# Designing a minibinder against a helical face of excinuclease ABC subunit A

The surface that this minibinder covered on bacterial excinuclease ABC subunit A was mostly helical. Lysine and arginine mingled with leucines along one stretch, which led to a patch of alanines flanked by aspartates and then to a pair of prolines. The 63-residue binder met this surface mainly with a long helix and two strands.

Target sequence: MIRSFRCRDTQALFSGKPVRRFGSIARVAFRKLSLRKLAILDAAAGLNDLQIPPGNRLEPLRGDRHGQHSIRINDQFRLCFHWTEAGPEDVEIVDYH

Starting binder: MEFKDPKTDEDGNLYLPDITDDGEVEYERFDVGDTRRGRREARRMIRLYRRAQRRFDRRFERQ

Predicted complex (target, then binder):
């Protein structure tokens, strides 16, 4: 279960609220994809669960985000998070373009 | 109802739904094998997907 969010837009999206930043040009597809990835992250019991589906492209992050992981939303965005014993923390949609 | 249920067949194949970049639902096929370990992994994946489906449906429909 997701324990915390790093940004308000990610939290609002997961709460089912309108998100203007992602939704002003966003098609229903981006909201579906993002919410699907958040729902999988929220439901995961362990980090290994996030390898499924393989399109998640679960990756450990480097540099300033060392100790974090990401899963893919689309070609432009990823979900970044710390995986903890209590669940994923500091969840954030990040632009990787 | 964008998230379809996972499926298995008698040959040990698991079919998991995914949402494409265009928002469509497609099934991906996984050979988990006809072993005790493979069947246990398949059940775990199905439980994960069903939990995720409920959380997705509740929140997507709110929007």
């Amino acid at each position: 279960m997701i324990r915390s969010f790093r940004c308000r837009d990610t939290q609002a999206l997961f709460s089912g609220k309108p998100v203007r930043r992602f939704g002003s040009i966003a098609r229903v597809a981006f909201r579906k994809l993002s919410l699907r990835k958040l729902a999988i992250l929220d439901a995961a019991a362990g980090l290994n669960d996030l390898q499924i589906p393989p399109g998640n492209r679960l990756e450990p992050l480097r540099g300033d985000r060392h100790g974090q992981h990401s899963i893919r939303i689309n070609d432009q965005f990823r979900l970044c998070f710390h995986w903890t014993e209590a669940g994923p923390e500091d969840v954030e949609i990040v632009d990787y373009h | 109802m964008e998230f379809k249920d996972p499926k298995t067949d008698e040959d040990g194949n698991l079919y998991l739904p995914d949402i494409t970049d265009d928002g469509e639902v497609e099934y991906e096929r996984f050979d988990v094998g006809d072993t005790r370990r493979g069947r246990r992994e398949a059940r775990r994946m199905i439980r994960l997907y069903r939990r995720a489906q409920r959380r997705f449906d509740r929140r997507f429909e709110r929007q």

All structures and outcomes here were computed, and none was measured in an assay. Each trial altered the working design, meaning the best one so far, and was judged against it. Residues belong to the binder unless marked as the target's.

## The helix end and the neighboring strand

Trial 1 made the change Arg59Ala near the end of the binder's helix. The arginine had lain against target Phe14 and Leu35 and hydrogen-bonded to the backbone of the former. The predicted effect was neutral, and the change was not kept. Alanine only grazed the target, suggesting that the arginine's contacts were worth little on balance.

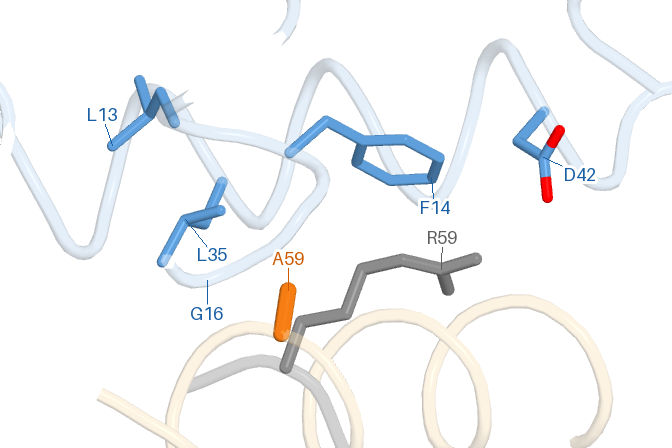
Arg59Ala near target Phe14 and Leu35, with the old side chain in gray, the new one in orange and target residues in blue. In every panel, a dashed line is a polar contact in that particular model; the description keeps to bonds found in a majority of the models.

Trial 2 combined Glu2Asp, Ile19Leu and Arg59Leu. Glu2, in a loop, had no lasting target contact, while Ile19, on a strand, touched target Leu33 and Arg36. The result was level by the score, so the working design stood. Leu19 kept both partners and added target Lys32, and Leu59 still touched target Phe14 without the hydrogen bond, which again seemed dispensable.

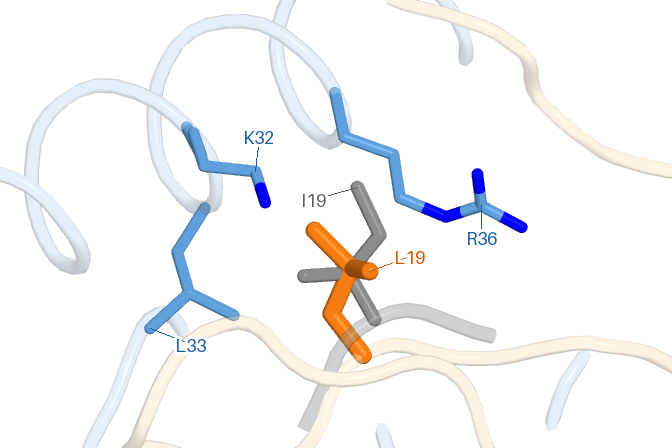
Ile19Leu beside target Lys32, Leu33 and Arg36.

## Along the face of the helix

Trial 3 tested Met45Tyr, at a helix position that rested on target Ile52. It was computed to be unfavorable. Tyrosine reached target Pro53 as well, but Arg55 and Phe56 lost some packing farther along the helix. A rigid ring in place of flexible methionine may have shifted how the helix sat.

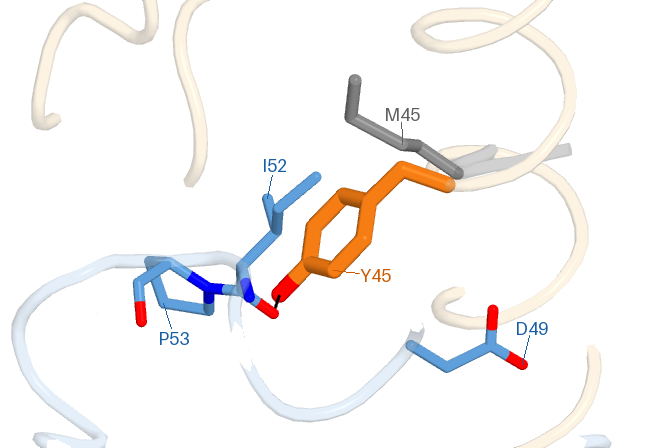
Met45Tyr with target Asp49, Ile52 and Pro53.

Trial 4 introduced Phe56Lys, replacing a helix ring that nestled among target Lys32, Leu35 and Arg36. The variant was a poorer predicted binder. The lysine found no stable partner. The long carbon stems of lysine and arginine can cradle a ring, whereas their charged tips probably repelled another positive group.

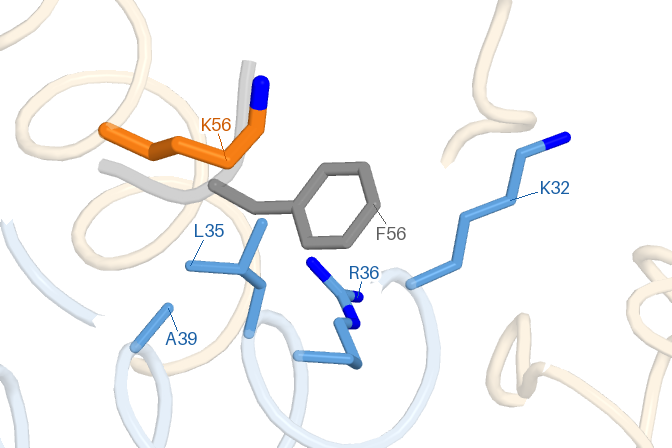
Phe56Lys among target Lys32, Leu35 and Arg36.

Trial 5 brought together Leu48Thr, Tyr49Phe and Phe56Leu, all on the helix. Leu48 had covered target Ala43, Ala44 and Asp49, and Tyr49 had touched target Arg36 and Pro53. The predicted effect was negative. Thr48 hardly reached its patch, Phe49 retained only target Arg36, and Leu56 only target Leu35. Thinner packing was the likely cause, though no one change could be blamed.

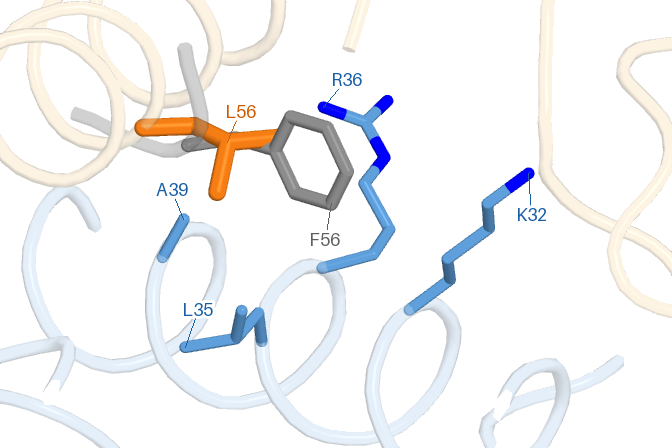
Phe56Leu facing target Lys32, Leu35 and Arg36.

## Polar contacts around the interface

Trial 6 made Ile19Ala, Gly23Lys and Arg55Glu. Gly23, on the strand after Ile19's, had formed a backbone hydrogen bond with target Lys32. Arg55, on the helix, had held target Asp42 through a salt bridge and a hydrogen bond to its backbone. This design was inferior by the score. Ala19 lost target Leu33, Lys23 lost the backbone bond, and Glu55 put a negative charge beside target Asp42. Any of these could have contributed.

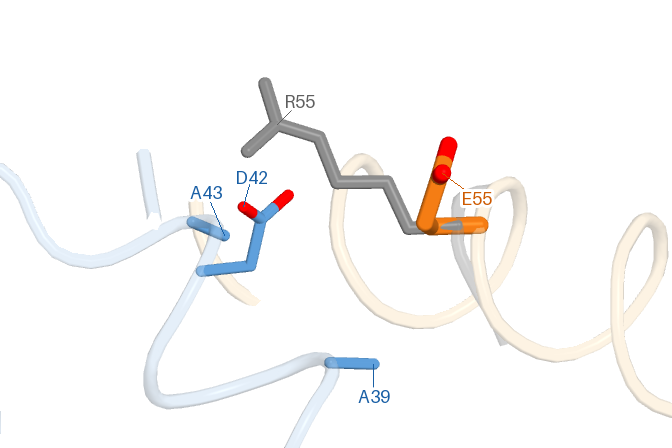
Arg55Glu next to target Asp42 and Ala43.

In trial 7, Arg51Leu replaced a helix side chain that hydrogen-bonded to the backbone of target Ala43. Predicted binding was about the same, and the arginine stayed. Leucine leaned on that same alanine, so a nonpolar contact may have compensated for the polar one.

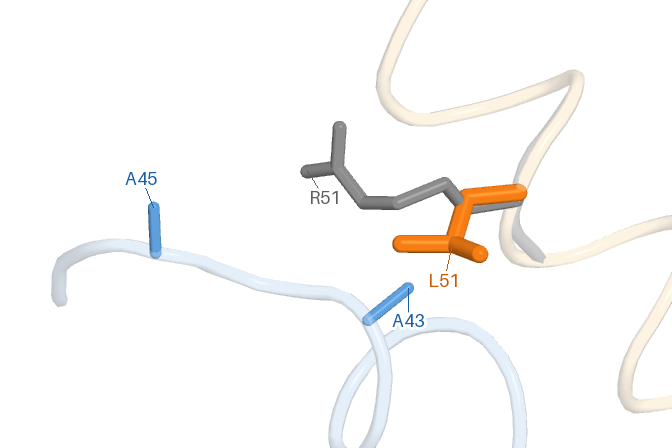
Arg51Leu near target Ala43 and Ala45.

Trial 8 joined Asp21Glu to Leu48Val and Phe56Arg. The loop residue Asp21 had formed a salt bridge with target Arg72 while lying near target Asp75. The combination was computed to be unfavorable. Glu21 lost the bridge but stayed near the like charge, Val48 no longer reached target Ala44, and Arg56 made no lasting contact. The last echoed the lysine of trial 4, although the effects could not be separated.

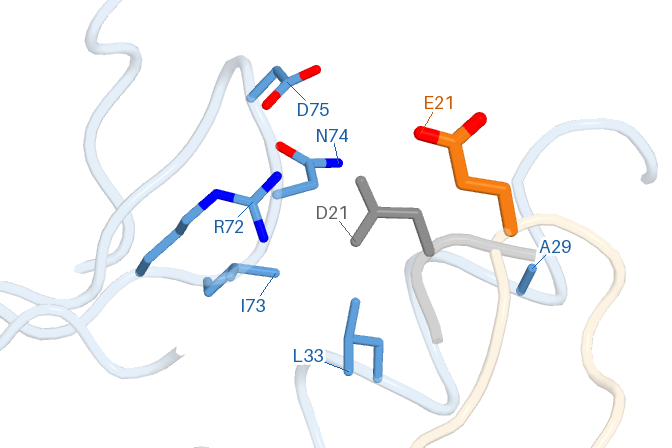
Asp21Glu with target Arg72, Asn74 and Asp75.

Trial 9 tried Glu28Ala, on a strand residue that only brushed target Pro54. The prediction hardly moved, and the change was set aside. Alanine had no persistent contact, but there had apparently been little to lose.

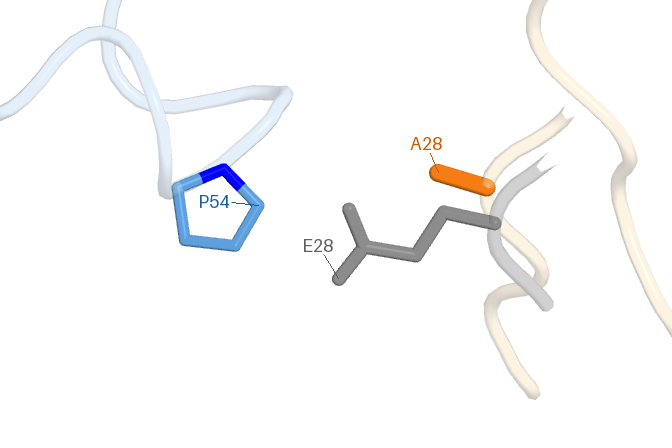
Glu28Ala beside target Pro54.

Trial 10 combined Ile19Thr, Glu28Lys and Arg59Asn, at positions that had faced target Leu33, Pro54 and Phe14, respectively. It gave a poorer predicted binder. Thr19 added a hydrogen bond to target Arg36, Asn59 kept the bond to target Phe14, and Lys28 had no regular partner. However, Pro17 and Gly23 lost their backbone bonds to target Arg36 and Lys32, so the strands may have been less well seated.

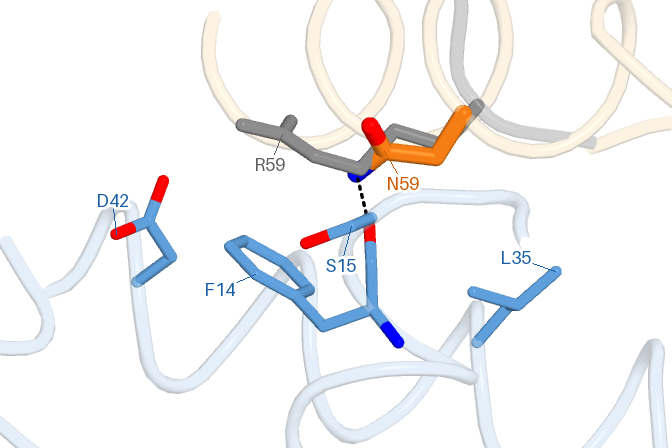
Arg59Asn near target Phe14, Leu35 and Asp42.

## The alanine patch and the basic stretch

Trial 11, still built on the starting sequence, made Leu48Phe where leucine lay over target Ala43, Ala44 and Asp49. The predicted effect was positive, and this became the working design. Phenylalanine touched the same residues. Its broad ring probably covered the shallow patch more fully, a reading consistent with the reduced contact of the smaller threonine and valine.

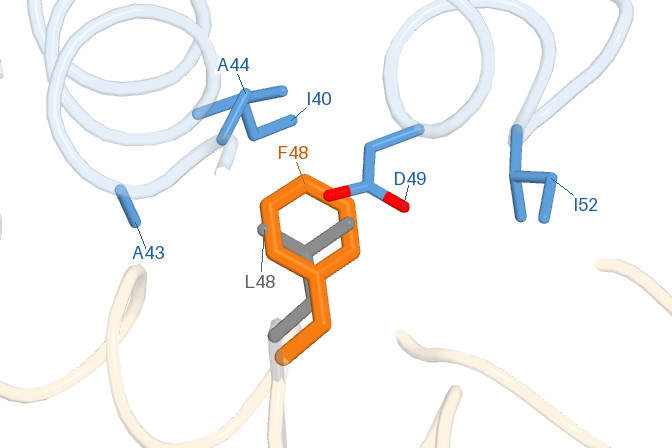
Leu48Phe over target Ala43, Ala44 and Asp49.

Trial 12 tested Phe56Tyr, adding a hydroxyl to the ring among target Lys32, Leu35 and Arg36. The variant was inferior by the score. Tyrosine exchanged target Lys32 for target Ala39, and Tyr49 lost touch with target Arg36. Accommodating the polar hydroxyl may have pushed the ring out of its preferred position.

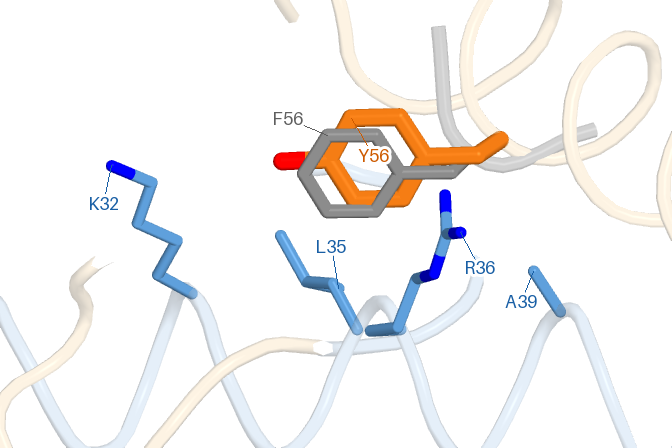
Phe56Tyr with target Lys32, Leu35, Arg36 and Ala39.

Trial 13 made Thr20Asp, Ile46Ala and Phe56Tyr. Thr20, on a strand, had skimmed target Leu33, and Ile46, on the helix, had no settled contact. The set was computed to be unfavorable. Positions 20 and 46 engaged the target no more than before, while Tyr56 touched only target Leu35 and Ala39. Given trial 12, the tyrosine could have been enough to explain this.

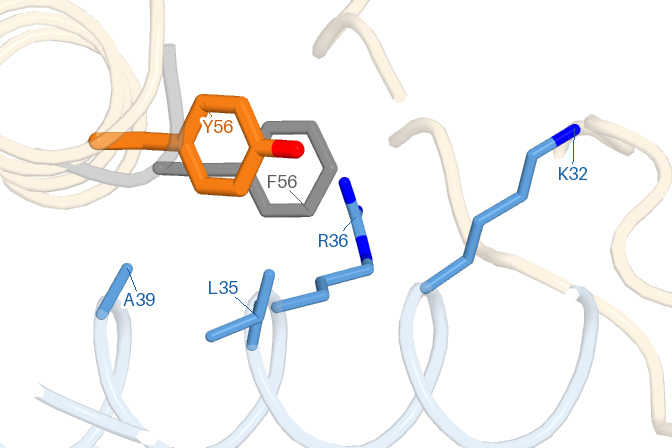
Phe56Tyr near target Leu35 and Ala39.

## Between target Arg36 and the prolines

Trial 14 introduced Asp18Val on a strand, with Arg37Glu and Gln53Leu on the helix. Asp18 had formed a salt bridge with target Arg36 at the start, but by now only grazed it and target Pro53. Gln53 lightly touched the same arginine, and Arg37 had no regular partner. The result was a better predicted binder, and all three changes were carried forward with Phe48.

Val18 settled against target Pro53, as did Leu16, while Leu53 lay against target Arg36 and Glu37 stayed out of contact. Turning marginal polar contacts into nonpolar packing plausibly helped, though no change was tested alone.

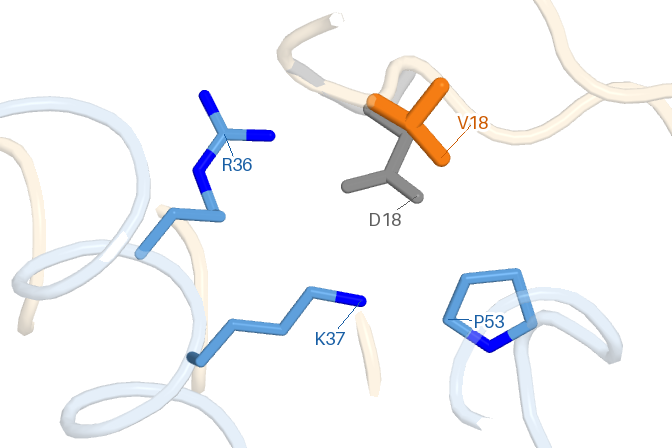
Asp18Val with target Arg36, Lys37 and Pro53.

## Around target Lys32

Trial 15 combined Gly23Ala, Phe56Tyr and Arg59Leu. Gly23 and Phe56 had both met target Lys32, and Arg59 now bridged to target Asp42 besides bonding to target Phe14. The predicted effect was strongly negative. Ala23 touched target Ala29 and Lys32 but lacked the backbone bond, Tyr56 lost that lysine, and Leu59 made only nonpolar contacts. The drop exceeded the earlier one for tyrosine alone, suggesting an additional cost.

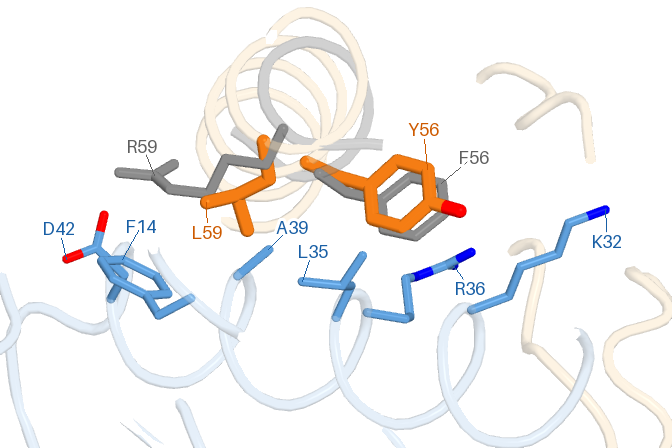
Phe56Tyr and Arg59Leu with target Phe14, Lys32, Leu35 and Asp42.

Trial 16 made Gly23Ala, Leu53Trp and Phe56Glu, the latter two replacing residues that lay against target Arg36. It was far inferior by the score. Trp53 still touched that arginine and Glu56 formed a salt bridge with it, but position 56 lost target Lys32 and Leu35, and Ala23 again lacked the backbone bond. The new charge pair apparently could not offset the losses.

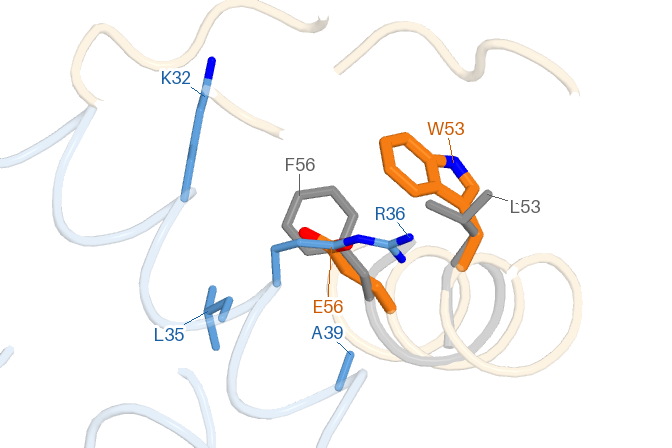
Phe56Glu and Leu53Trp near target Lys32, Leu35 and Arg36.

Trial 17 grouped Ile19Leu, Arg29Glu and Phe56Tyr. Ile19 now touched target Lys32, Leu33 and Arg36, while the strand residue Arg29 had no lasting contact. The design was a much poorer predicted binder. Leu19 kept its partners and Glu29 gained none, but Gly23's bond and the packing from positions 56 and 60 all let go of target Lys32. That may have mattered, although the contacts did not reveal which change made the loss so large.

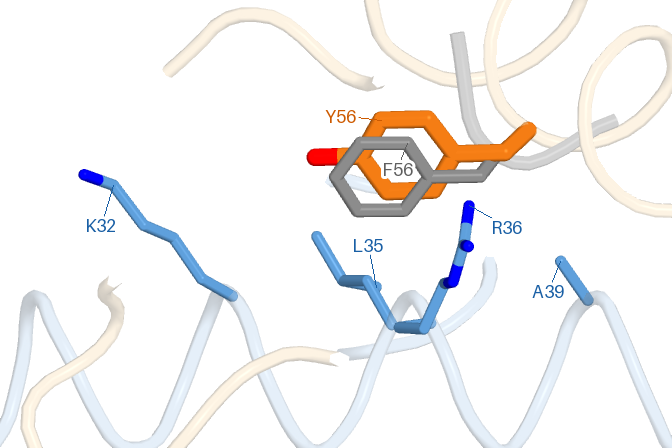
Phe56Tyr beside target Lys32, Leu35 and Ala39.

Trial 18 made Gly23Ala alone, at the glycine whose backbone bonded to target Lys32. It was computed to be highly unfavorable. Alanine touched target Ala29 and Lys32, but the hydrogen bond vanished, as it had with lysine at this position. Probably even a methyl group prevented the close approach or backbone shape that glycine allowed. This change could account for much of the drop in trials 15 and 16.

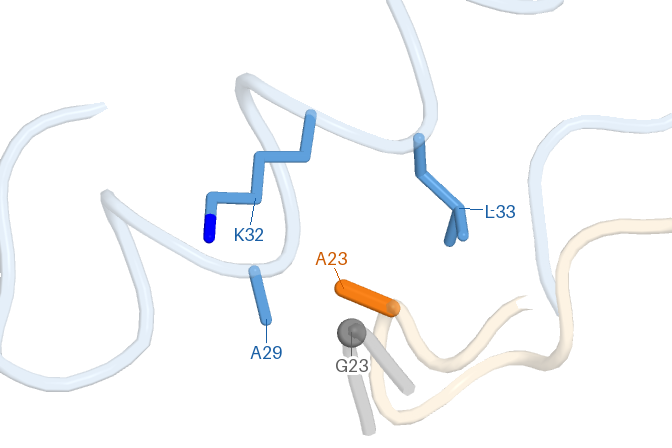
Gly23Ala against target Ala29, Lys32 and Leu33.

Trial 19 made Ile19Leu alone, where isoleucine met target Lys32, Leu33 and Arg36. The predicted effect was negligible, and isoleucine was retained. Leucine touched the same residues, making it an unlikely cause, by itself, of the loss in trial 17.

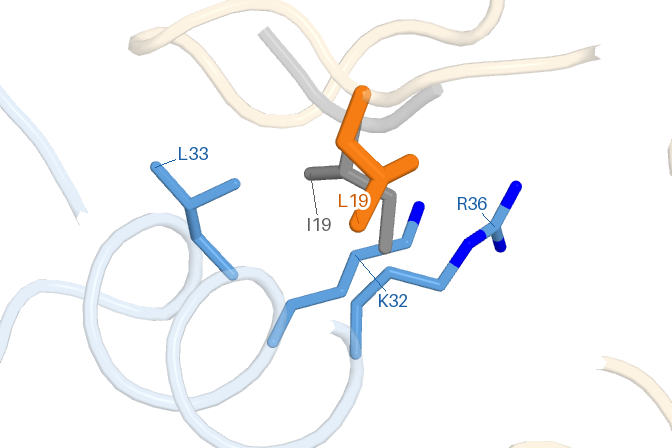
Ile19Leu among target Lys32, Leu33 and Arg36.

## The interface as a whole

The best design was the one from trial 14, carrying Asp18Val, Arg37Glu, Leu48Phe and Gln53Leu. It was a far better predicted binder than the start, and its interface was modelled with confidence.

Final binder: MEFKDPKTDEDGNLYLPVITDDGEVEYERFDVGDTREGRREARRMIRFYRRALRRFDRRFERQ

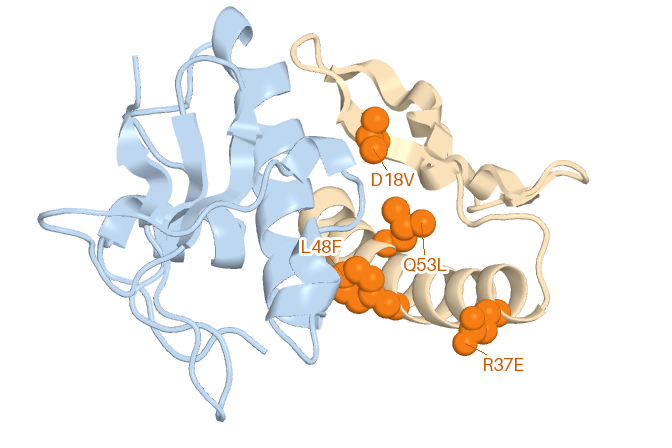
The final complex, with the target in pale blue, the binder in pale orange and side chains that differ from the start as orange spheres.

The predictions most clearly favored glycine at position 23, bonded through its backbone to target Lys32, and phenylalanine at both 56, among target Lys32, Leu35 and Arg36, and 48, over the alanine patch. They preferred methionine to tyrosine at 45 and accepted isoleucine or leucine at 19. On evidence from combined changes only, they also favored nonpolar residues at 18 and 53, and keeping the salt bridges from Asp21 to target Arg72 and from Arg55 to target Asp42. Positions 28, 51 and 59 tolerated the single changes tried on the starting design.

The choices to avoid, by these predictions, were a side chain at 23, a charge or hydroxyl at 56, and probably smaller residues at 48 and 56. Despite the many charges on this surface, the favored binder relied heavily on well-fitted nonpolar side chains and a close backbone contact.